# Antibody Fv design against UPF0292 protein AF_0905

The target is UPF0292 protein AF_0905 from Archaeoglobus fulgidus.

Target sequence: MEDYKPFFEAIDELKEKSENGWVVVVEGKKDVRSLRAIGVSGEIVVFTGYASTADTLKDRKVIILTDSDAKGMEIEKGLVEALKTYGKIPDVEIKRKIFSNVRKEISKVEEISAFYEKISGIEL

Starting Fv, with heavy (HC) and light (LC) chains each numbered sequentially: VH: QVQLVQSGAEVKKPGASVKVSCKGSGYTFKFYDIHWVRQAPGQRLEWIGEIIVIINLAKYNQKFKGRVTLTVDISASTAYMELSSLRSEDTAVYYCARGNDKEGRALDIWGQGTLVTVSS VL: DVVMTQSPLSLPVTPGEPASISCRSSQSLLHSNGNTYLNWYLQKPGQSPQLLIYGVSNRASGVPDRFSGSGSGTDFTLKISRVEAEDVGVYYCMQSVQLPKTFGQGTKVEIK

Predicted complex (target, then binder):
């Protein structure tokens, strides 16, 4: 049995921050649907470009939750840099915690809900 | 008034390099991207690349990668395109254009164009 | 690269008549973020291109309402309800769903 406790703890941290005004940034609409299915209830913003997304988020507390692949890391790095021009430091650690313990199984945010359902036995 | 103003026409020999400037005014320069597009005589528009100004990141059409360098001087509100190892087929009008991520990733403001002629 | 194909390539029109330009892409222009990245430009004789339509159907600032865009997926259309003399020039569609950005061949609209 794989130990998925850290994965569930990271998901709980994500949900708690979302409830407390942190905005989650994702790459696409399927990611939004996946996060809603596992109970992320706060604001979720879809990345549209570095300048436009950073402008939307400049006065917010931000969690960057892009895919754990080369493209998702490129977007994360660039958005961190863009938000720095507004003096903002987004949370990038929740993404690391989510994927570091399940990287053999999933790498995309859109895969989280189906994976959660599989390992928890909870039908979403 | 939002505008992009480019440097003047250039005549070059094959093998030389050219550097075209593009100065933006009337808007906050770092909040928009700068794209470069060329048009050879009688040909369609061809995208060369972009510089994402806010993070100083250039992306290139692979056709030109290795010969083109895109840079920006934010304090001068000026973008630059340098094209090296020029060939006769590089003869074209070179445009800079402002990229607007909020409006369809459209090129919403264009410079006047810079004619680059490559002849021996 | 995404191939953009326009038809017709030449479109002689009588002032007051409608005009229609087709643009087809080699793959869907619908991005995973939900936006469709298809834009239209007009290059009037001797001028730089100017933006007409962004995101398939949205008119850019200052563009008259006789211009409209429609379509989805891989098939798109620009319509001019009543062509005016000032509408002459070359019309280009462009995709921004992936790099490199690519343009259609252009459709030359001229008064006959």
């Amino acid at each position: 049995m794989e130990d998925y406790k850290p994965f569930f703890e990271a998901i709980d941290e994500l949900k708690e921050k979302s409830e407390n005004g942190w905005v989650v940034v994702v790459e696409g609409k399927k990611d939004v649907r996946s996060l809603r299915a596992i109970g992320v209830s706060g604001e979720i913003v879809v990345f549209t470009g570095y300048a436009s997304t950073a402008d939307t988020l400049k006065d917010r507390k931000v969690i960057i939750l892009t895919d754990s692949d080369a493209k998702g890391m490129e977007i994360e790095k660039g958005l961190v840099e863009a938000l720095k021009t507004y003096g903002k430091i987004p949370d990038v650690e929740i993404k690391r915690k989510i994927f570091s313990n399940v990287r053999k199984e999933i790498s995309k945010v859109e895969e989280i809900s189906a994976f959660y359902e599989k390992i928890s036995g909870i039908e979403l | 008034q939002v505008q992009l103003v480019q440097s003047g026409a250039e005549v070059k020999k094959p093998g030389a390099s050219v550097k075209v400037s593009c100065k933006g005014s009337g808007y906050t320069f770092k909040f928009y991207d700068i794209h470069w597009v060329r048009q050879a005589p009688g040909q369609r528009l061809e995208w060369i690349g972009e510089i994402i100004v806010i993070i100083n990141l250039a992306k290139y059409n692979q056709k030109f990668k290795g010969r083109v360098t895109l840079t920006v001087d934010i304090s001068a509100s000026t973008a630059y395109m340098e094209l090296s190892s020029l060939r006769s087929e590089d003869t074209a009008v070179y445009y800079c254009a402002r990229g607007n991520d909020k409006e369809g990733r459209a090129l919403d403001i264009w410079g006047q164009g810079t004619l680059v002629t490559v002849s021996s | 690269d995404v191939v953009m194909t326009q038809s017709p390539l030449s479109l002689p029109v009588t002032p007051g008549e409608p005009a229609s330009i087709s643009c087809r892409s080699s793959q869907s222009l619908l991005h995973s973020n939900g936006n469709t990245y298809l834009n239209w430009y007009l290059q009037k004789p001797g001028q730089s291109p100017q933006l007409l339509i962004y995101g398939v159907s949205n008119r850019a600032s200052g563009v008259p309402d006789r211009f409209s865009g429609s379509g989805s997926g891989t098939d798109f259309t620009l319509k001019i309800s009543r062509v005016e003399a000032e509408d002459v020039g070359v019309y280009y569609c462009m995709q921004s769903v992936q790099l490199p950005k690519t343009f259609g061949q252009g459709t030359k609209v001229e008064i006959k």

All structures, and every verdict on whether a swap helps, harms or preserves binding, are computed rather than measured.

## The heavy-chain loops

Trial 1 combines HC Ile54Leu/Leu57Lys with LC Ser96Tyr. In CDR-H2, HC Ile54 rests on target Tyr50, Ala51 and Ala82, and HC Leu57 grazes target Glu74; LC Ser96 has no lasting contact. Predicted binding is reduced, and the starting design remains the running best.

HC Leu54 trades target Ala51 for Glu81, HC Lys57 forms a salt bridge with target Glu74, and LC Tyr96 finds no partner. Contacts also shift at HC Phe31 and Ile55. The new charge pair does not rescue the combination, and no single swap can be blamed.

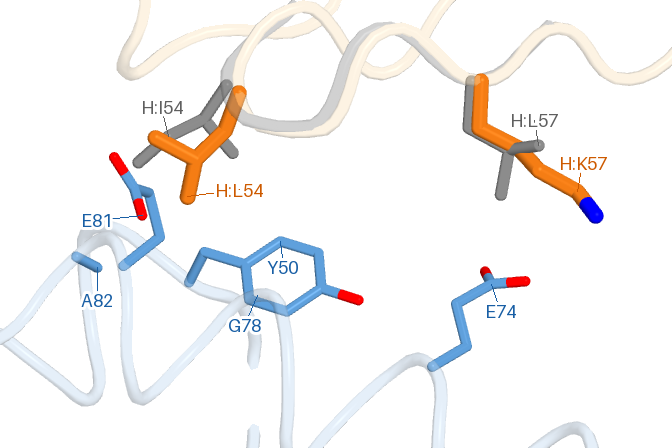
HC Ile54Leu/Leu57Lys near target Tyr50, Glu74, Glu81 and Ala82, with the old binder overlaid on the new pose; old side chains are gray, new ones orange and target residues blue. Only one of the repeated predictions is pictured each time, with dashes for its possible hydrogen bonds; the description keeps to bonds found in a majority of the models.

Trial 2 is HC Arg105Trp in CDR-H3, where the arginine only brushes target Thr48. The modelled interface improves, and this becomes the running best.

The tryptophan lies against target Thr48 and hydrogen-bonds to its backbone. HC Lys30 and Phe31 gain contacts with target Thr85, while CDR-H2 gives up some packing. The benefit could come from the new contacts or from removing a charge that had no partner.

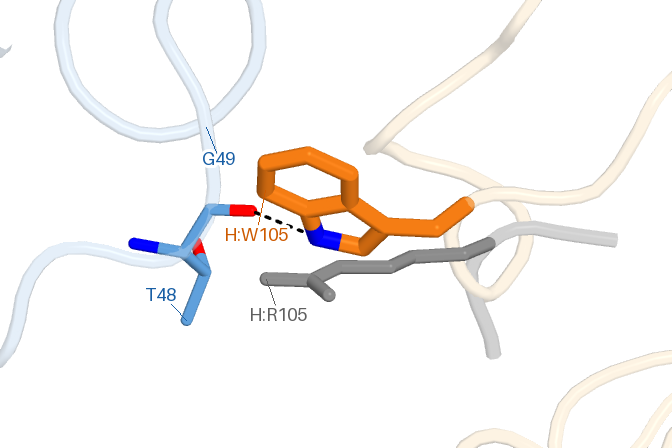
HC Arg105Trp beside target Thr48 and Gly49.

Trial 3 makes HC Phe31Met/Leu57Ile/Glu103Ile. HC Phe31, in CDR-H1, covers target Ala51, Ala82, Thr85 and Tyr86. HC Leu57 now leans on target Glu74, and HC Glu103 has no stable contact. The set is predicted to be advantageous, and all three swaps are carried forward.

HC Met31 keeps only the two alanines, HC Ile57 still meets target Glu74, and HC Ile103 stays unengaged. HC Lys30 lets go of target Thr85, and HC Lys59 is no longer close to target Lys71. A flexible fit over the alanines and less charge repulsion may both help, but the credit cannot be divided here.

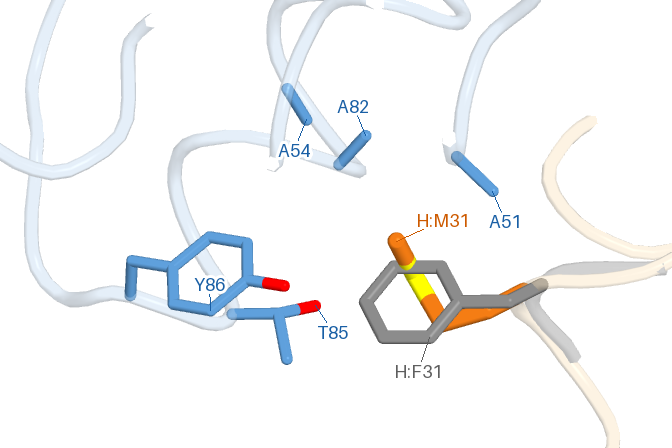
HC Phe31Met with target Ala51, Ala82, Thr85 and Tyr86.

## CDR-H2 and the target helix

Trial 4 is HC Ile55Glu, at a residue that sits against Glu74 and Lys77 of a target helix. The swap is predicted to be severely damaging and is dropped.

No reliable bound pose emerges. Although glutamate might pair with target Lys77, it probably costs nonpolar packing and puts a negative charge too near target Glu74.

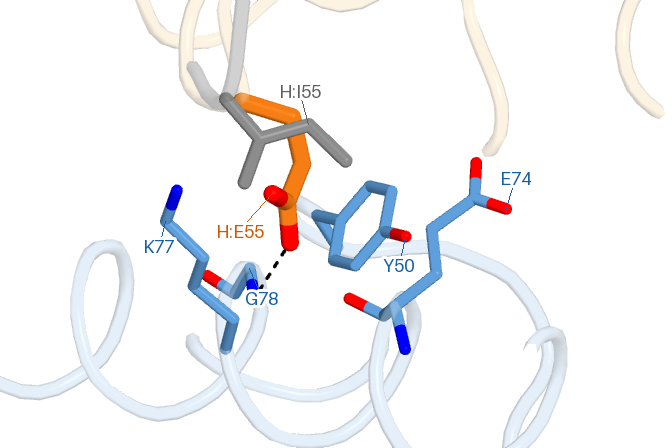
HC Ile55Glu with target Tyr50, Glu74, Lys77 and Gly78.

Trial 5 makes HC Ile54Leu alone. The isoleucine currently touches target Tyr50, Glu81 and Ala82. Predicted binding is improved, and the leucine joins the running best.

It keeps those partners and adds target Gly78, which HC Ile55 also reaches as it leaves target Glu74. Glycine leaves a shallow hollow on a helix, and leucine, branching farther from its backbone, may fill it better. The loss in trial 1 therefore likely reflects the accompanying swaps or the earlier background.

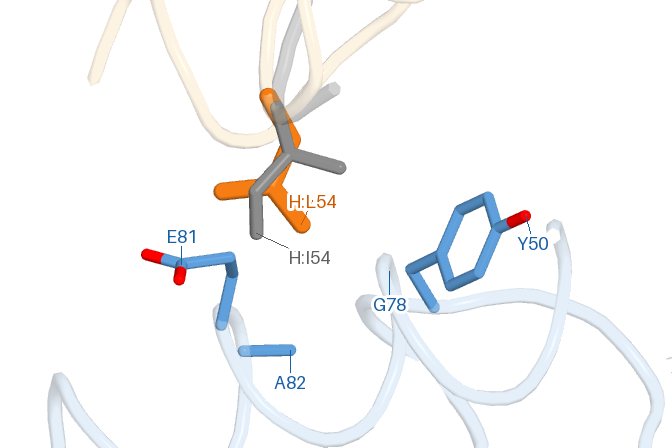
HC Ile54Leu among target Tyr50, Gly78, Glu81 and Ala82.

## CDR-H3 and neighbouring loops

Trial 6 introduces HC Ile57Lys/Asp101Leu/Lys102Val. HC Ile57 contacts target Glu74. HC Asp101 nestles against target Gly49 and Ala51, hydrogen-bonding to the backbone of Tyr50, Ala51 and Ser52 and to the Ser52 side chain. HC Lys102 runs along target Ala51 and Ser52 and forms a salt bridge with Asp55. The modelled interface deteriorates sharply, and the running best stands.

The Fv cannot be placed with confidence. Aspartate suits the start of a helix, where backbone NH groups lack partners, and leucine cannot accept those hydrogen bonds. That is a plausible cause, though the salt bridge is removed at the same time.

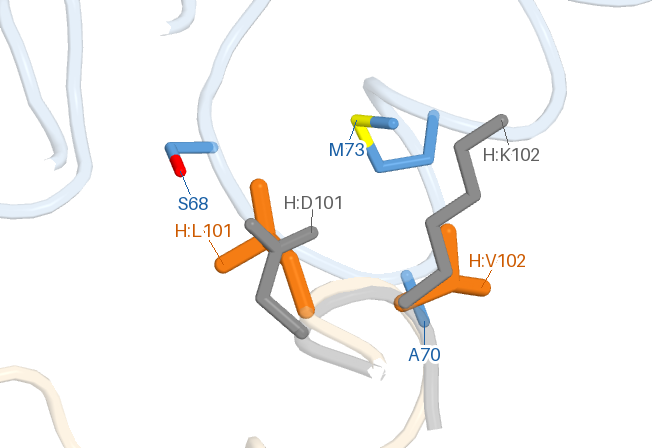
HC Asp101Leu/Lys102Val with target Ser68, Ala70 and Met73, the old binder overlaid on the new pose.

Trial 7 joins HC Ile55Tyr/Asp101Ile to LC Asn35His. HC Ile55 lies on target Lys77 and Gly78, HC Asp101 holds the target backbone from Tyr50 to Ser52, and LC Asn35 skims target Thr48. Predicted binding is greatly reduced, so none is kept.

There is no trustworthy pose to inspect. Isoleucine cannot replace the aspartate's hydrogen bonds, and either new ring may crowd the target, but these effects cannot be separated.

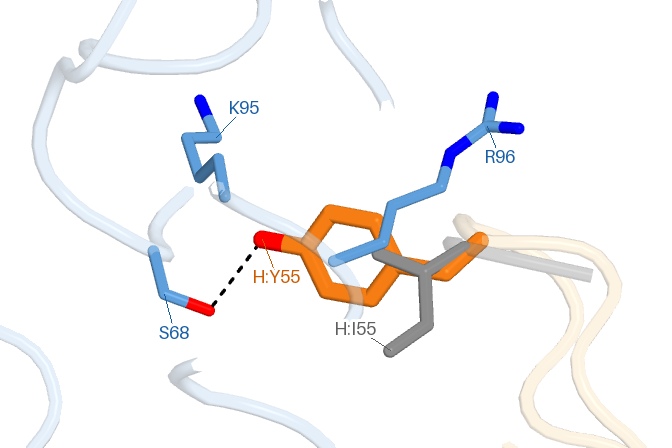
HC Ile55Tyr with target Ser68, Lys95 and Arg96, the old binder overlaid on the new pose.

Trial 8 combines HC Asp101Leu/Trp105Gln with LC Asn33Glu. Each old residue hydrogen-bonds to target backbone: HC Asp101 at Tyr50 to Ser52, HC Trp105 at Thr48, and LC Asn33 at Phe47. The combination is predicted to be highly damaging and is discarded.

The binding mode becomes uncertain. Disturbing several bonds to one stretch of the target may release it, and the aspartate is again among the residues removed.

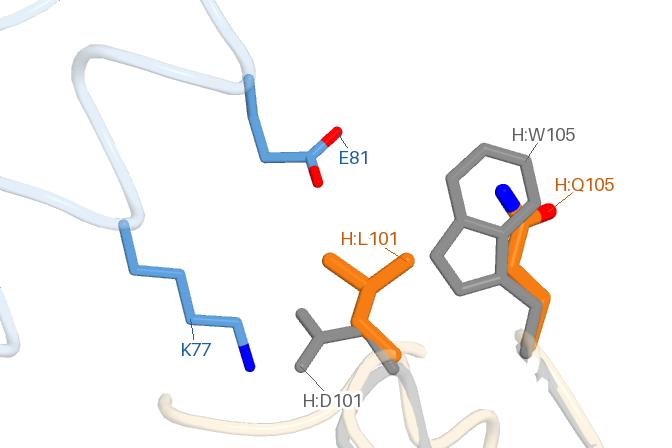
HC Asp101Leu/Trp105Gln with target Lys77 and Glu81, the old binder overlaid on the new pose.

Trial 9 makes HC Lys30Gln/Asp101Glu and LC Tyr37Gln. HC Asp101 carries its hydrogen-bond network, while HC Lys30 and LC Tyr37 make only glancing contact with target Thr85 and Thr48, respectively. Predicted binding falls steeply, leaving the running best in place.

Again no dependable pose appears. Glutamate preserves the charge but is a methylene longer, which suggests that the site needs aspartate's exact reach. The other two swaps could still contribute.

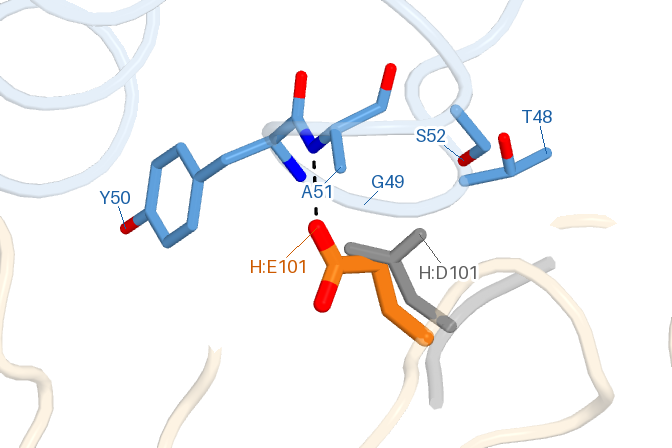
HC Asp101Glu beside target Thr48 through Ser52.

Trial 10 is HC Trp105Asn, replacing the ring that rests on target Thr48 and bonds to its backbone. The swap is predicted to be tolerated, with no clear gain, so tryptophan stays.

Asparagine hardly reaches target Thr48, while HC Ile55 picks up target Glu81. The tryptophan's contacts thus look dispensable, and trial 2 may owe more to losing arginine than to gaining a ring.

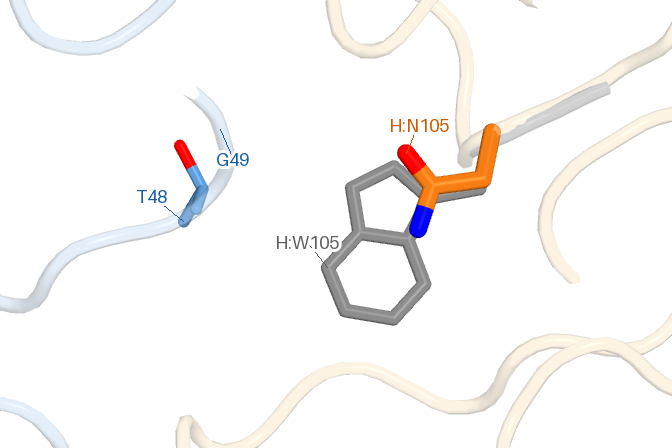
HC Trp105Asn beside target Thr48 and Gly49.

## CDR-L1 and CDR-H2

Trial 11 pairs HC Leu54Tyr with LC Asn33Met/Asn35Leu. HC Leu54 sits among target Tyr50, Gly78, Glu81 and Ala82. In CDR-L1, LC Asn33 bonds to the backbone of target Phe47, and LC Asn35 lightly touches target Thr48. The modelled interface deteriorates badly, and the swaps are set aside.

No convincing complex is predicted. Tyrosine may be too large for the leucine's hollow, or CDR-L1 may need its small polar residues; this trial cannot tell which.

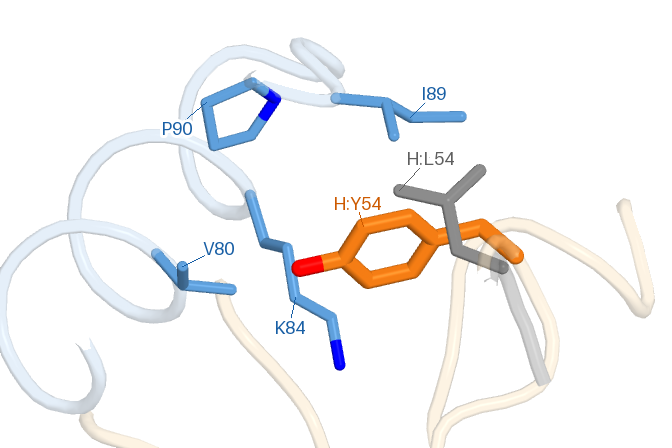
HC Leu54Tyr with target Val80, Lys84, Ile89 and Pro90, the old binder overlaid on the new pose.

Trial 12 is LC Ser32Asn. The serine's backbone hydrogen-bonds to that of target Lys29. Predicted binding is essentially unchanged, and the running best keeps serine.

Asparagine makes the same bond, presumably because it involves no side chain. LC Asn33 loses its bond to target Phe47 at little apparent cost.

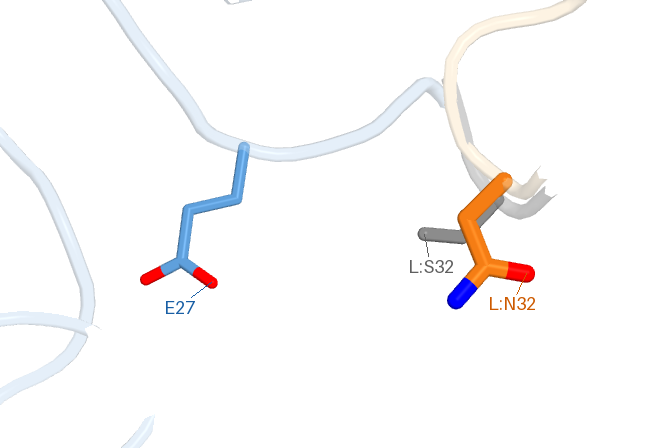
LC Ser32Asn near target Glu27.

Trial 13 makes LC Asn35Tyr, where the asparagine just reaches target Thr48. This is predicted to be strongly damaging and is not retained.

The tyrosine finds no steady partner. The hydrogen bonds from HC Trp105 and LC Asn33 to the target backbone disappear, HC Ile55 moves from target Gly78 to Tyr50, and HC Lys59 approaches the like-charged target Lys71. Each of those bonds was lost harmlessly in an earlier trial, so the ring may be unsettling the wider fit. A position with little contact can still have little room for change.

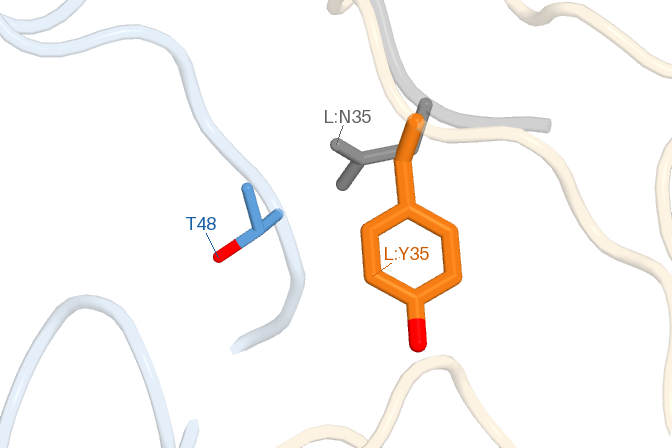
LC Asn35Tyr near target Thr48.

## The patch around target Ala51

Trial 14 is HC Met31Phe, restoring the starting residue where methionine spans target Ala51 and Ala82. Predicted binding is slightly reduced, so methionine remains.

The ring only grazes target Ala51 and Thr85. HC Leu54 cedes target Tyr50 and Glu81 to HC Ile55, which leaves target Lys77. This suggests that methionine fits modestly better and supplied some of the gain in trial 3.

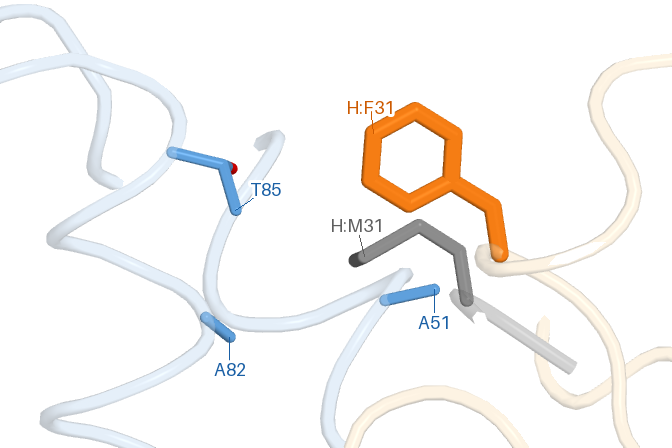
HC Met31Phe with target Ala51, Ala82 and Thr85.

Trial 15 is HC Lys102Leu. The lysine lies along target Ala51 and Ser52 and pairs with Asp55. The modelled interface deteriorates, and lysine is retained.

Leucine preserves the packing but cannot form the salt bridge, and HC Ile55 slips off target Gly78. The missing charge pair is the likeliest cause.

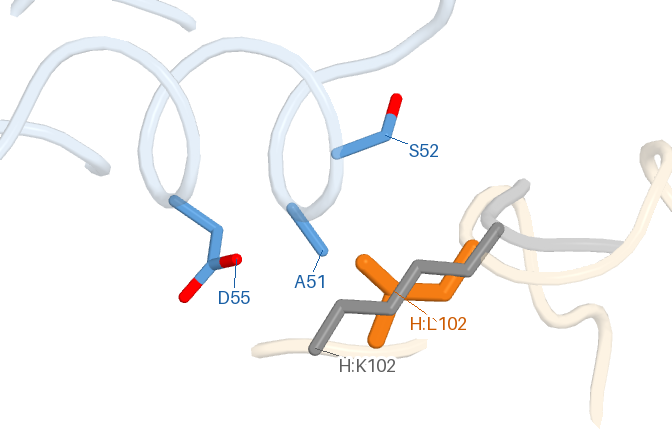
HC Lys102Leu with target Ala51, Ser52 and Asp55.

Trial 16 makes HC Met31Tyr, at the methionine resting on target Ala51 and Ala82. The swap is predicted to be damaging, and the running best holds.

Tyrosine makes only faint contact with target Ala51 and Tyr86, and CDR-H2 rearranges much as it does with phenylalanine. A rigid ring seems to suit this patch less well than a flexible chain, and the hydroxyl may add a cost in bulk or desolvation.

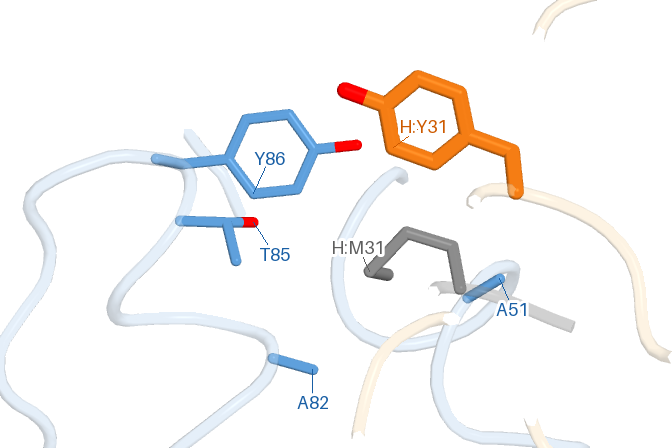
HC Met31Tyr with target Ala51, Ala82, Thr85 and Tyr86.

## The whole interface

The overall best is the design from trial 5, carrying HC Phe31Met/Ile54Leu/Leu57Ile/Glu103Ile/Arg105Trp and an unchanged LC. Its pose is confidently modelled, and its predicted binding is greatly improved over the start.

Final Fv: VH: QVQLVQSGAEVKKPGASVKVSCKGSGYTFKMYDIHWVRQAPGQRLEWIGEIIVLINIAKYNQKFKGRVTLTVDISASTAYMELSSLRSEDTAVYYCARGNDKIGWALDIWGQGTLVTVSS VL: DVVMTQSPLSLPVTPGEPASISCRSSQSLLHSNGNTYLNWYLQKPGQSPQLLIYGVSNRASGVPDRFSGSGSGTDFTLKISRVEAEDVGVYYCMQSVQLPKTFGQGTKVEIK

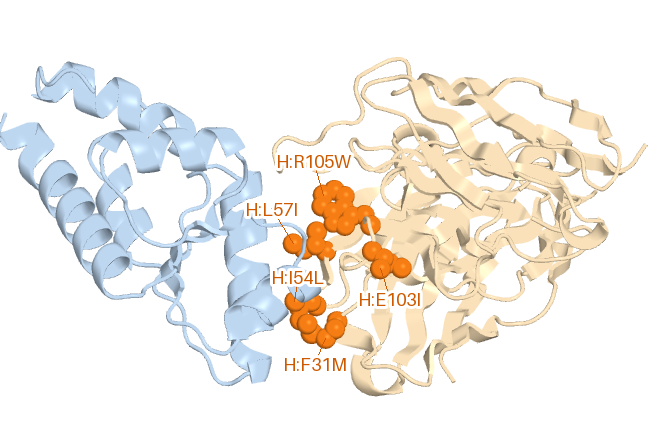
The final complex, with the target pale blue, the binder pale orange and side chains that differ from the start as orange spheres.

The predictions favor medium-sized, nonaromatic hydrophobic side chains on the target's helical face. HC Met31 covers target Ala51 and Ala82, while HC Leu54 and Ile55 gather around target Gly78. HC Ile52 on target Tyr50 and the salt bridge from HC Lys59 to target Glu74 complete this side, though neither was varied.

In CDR-H3, they favor charges with defined partners: HC Lys102 for target Asp55, and HC Asp101 for the target backbone from Tyr50 to Ser52. Every design lacking that aspartate loses its reliable pose, although it was never swapped alone. HC position 105 accepts neutral tryptophan or asparagine. In CDR-L1, position 32 binds through its backbone and takes serine or asparagine, while position 35 is best left as asparagine among the residues tried.

The predictions disfavor glutamate at HC 55, aromatic rings at HC 31, loss of the positive charge at HC 102 and tyrosine at LC 35. On the weaker evidence of combined swaps, they also argue against tyrosine at HC 54 or 55, lysine at HC 57 and replacing HC Asp101.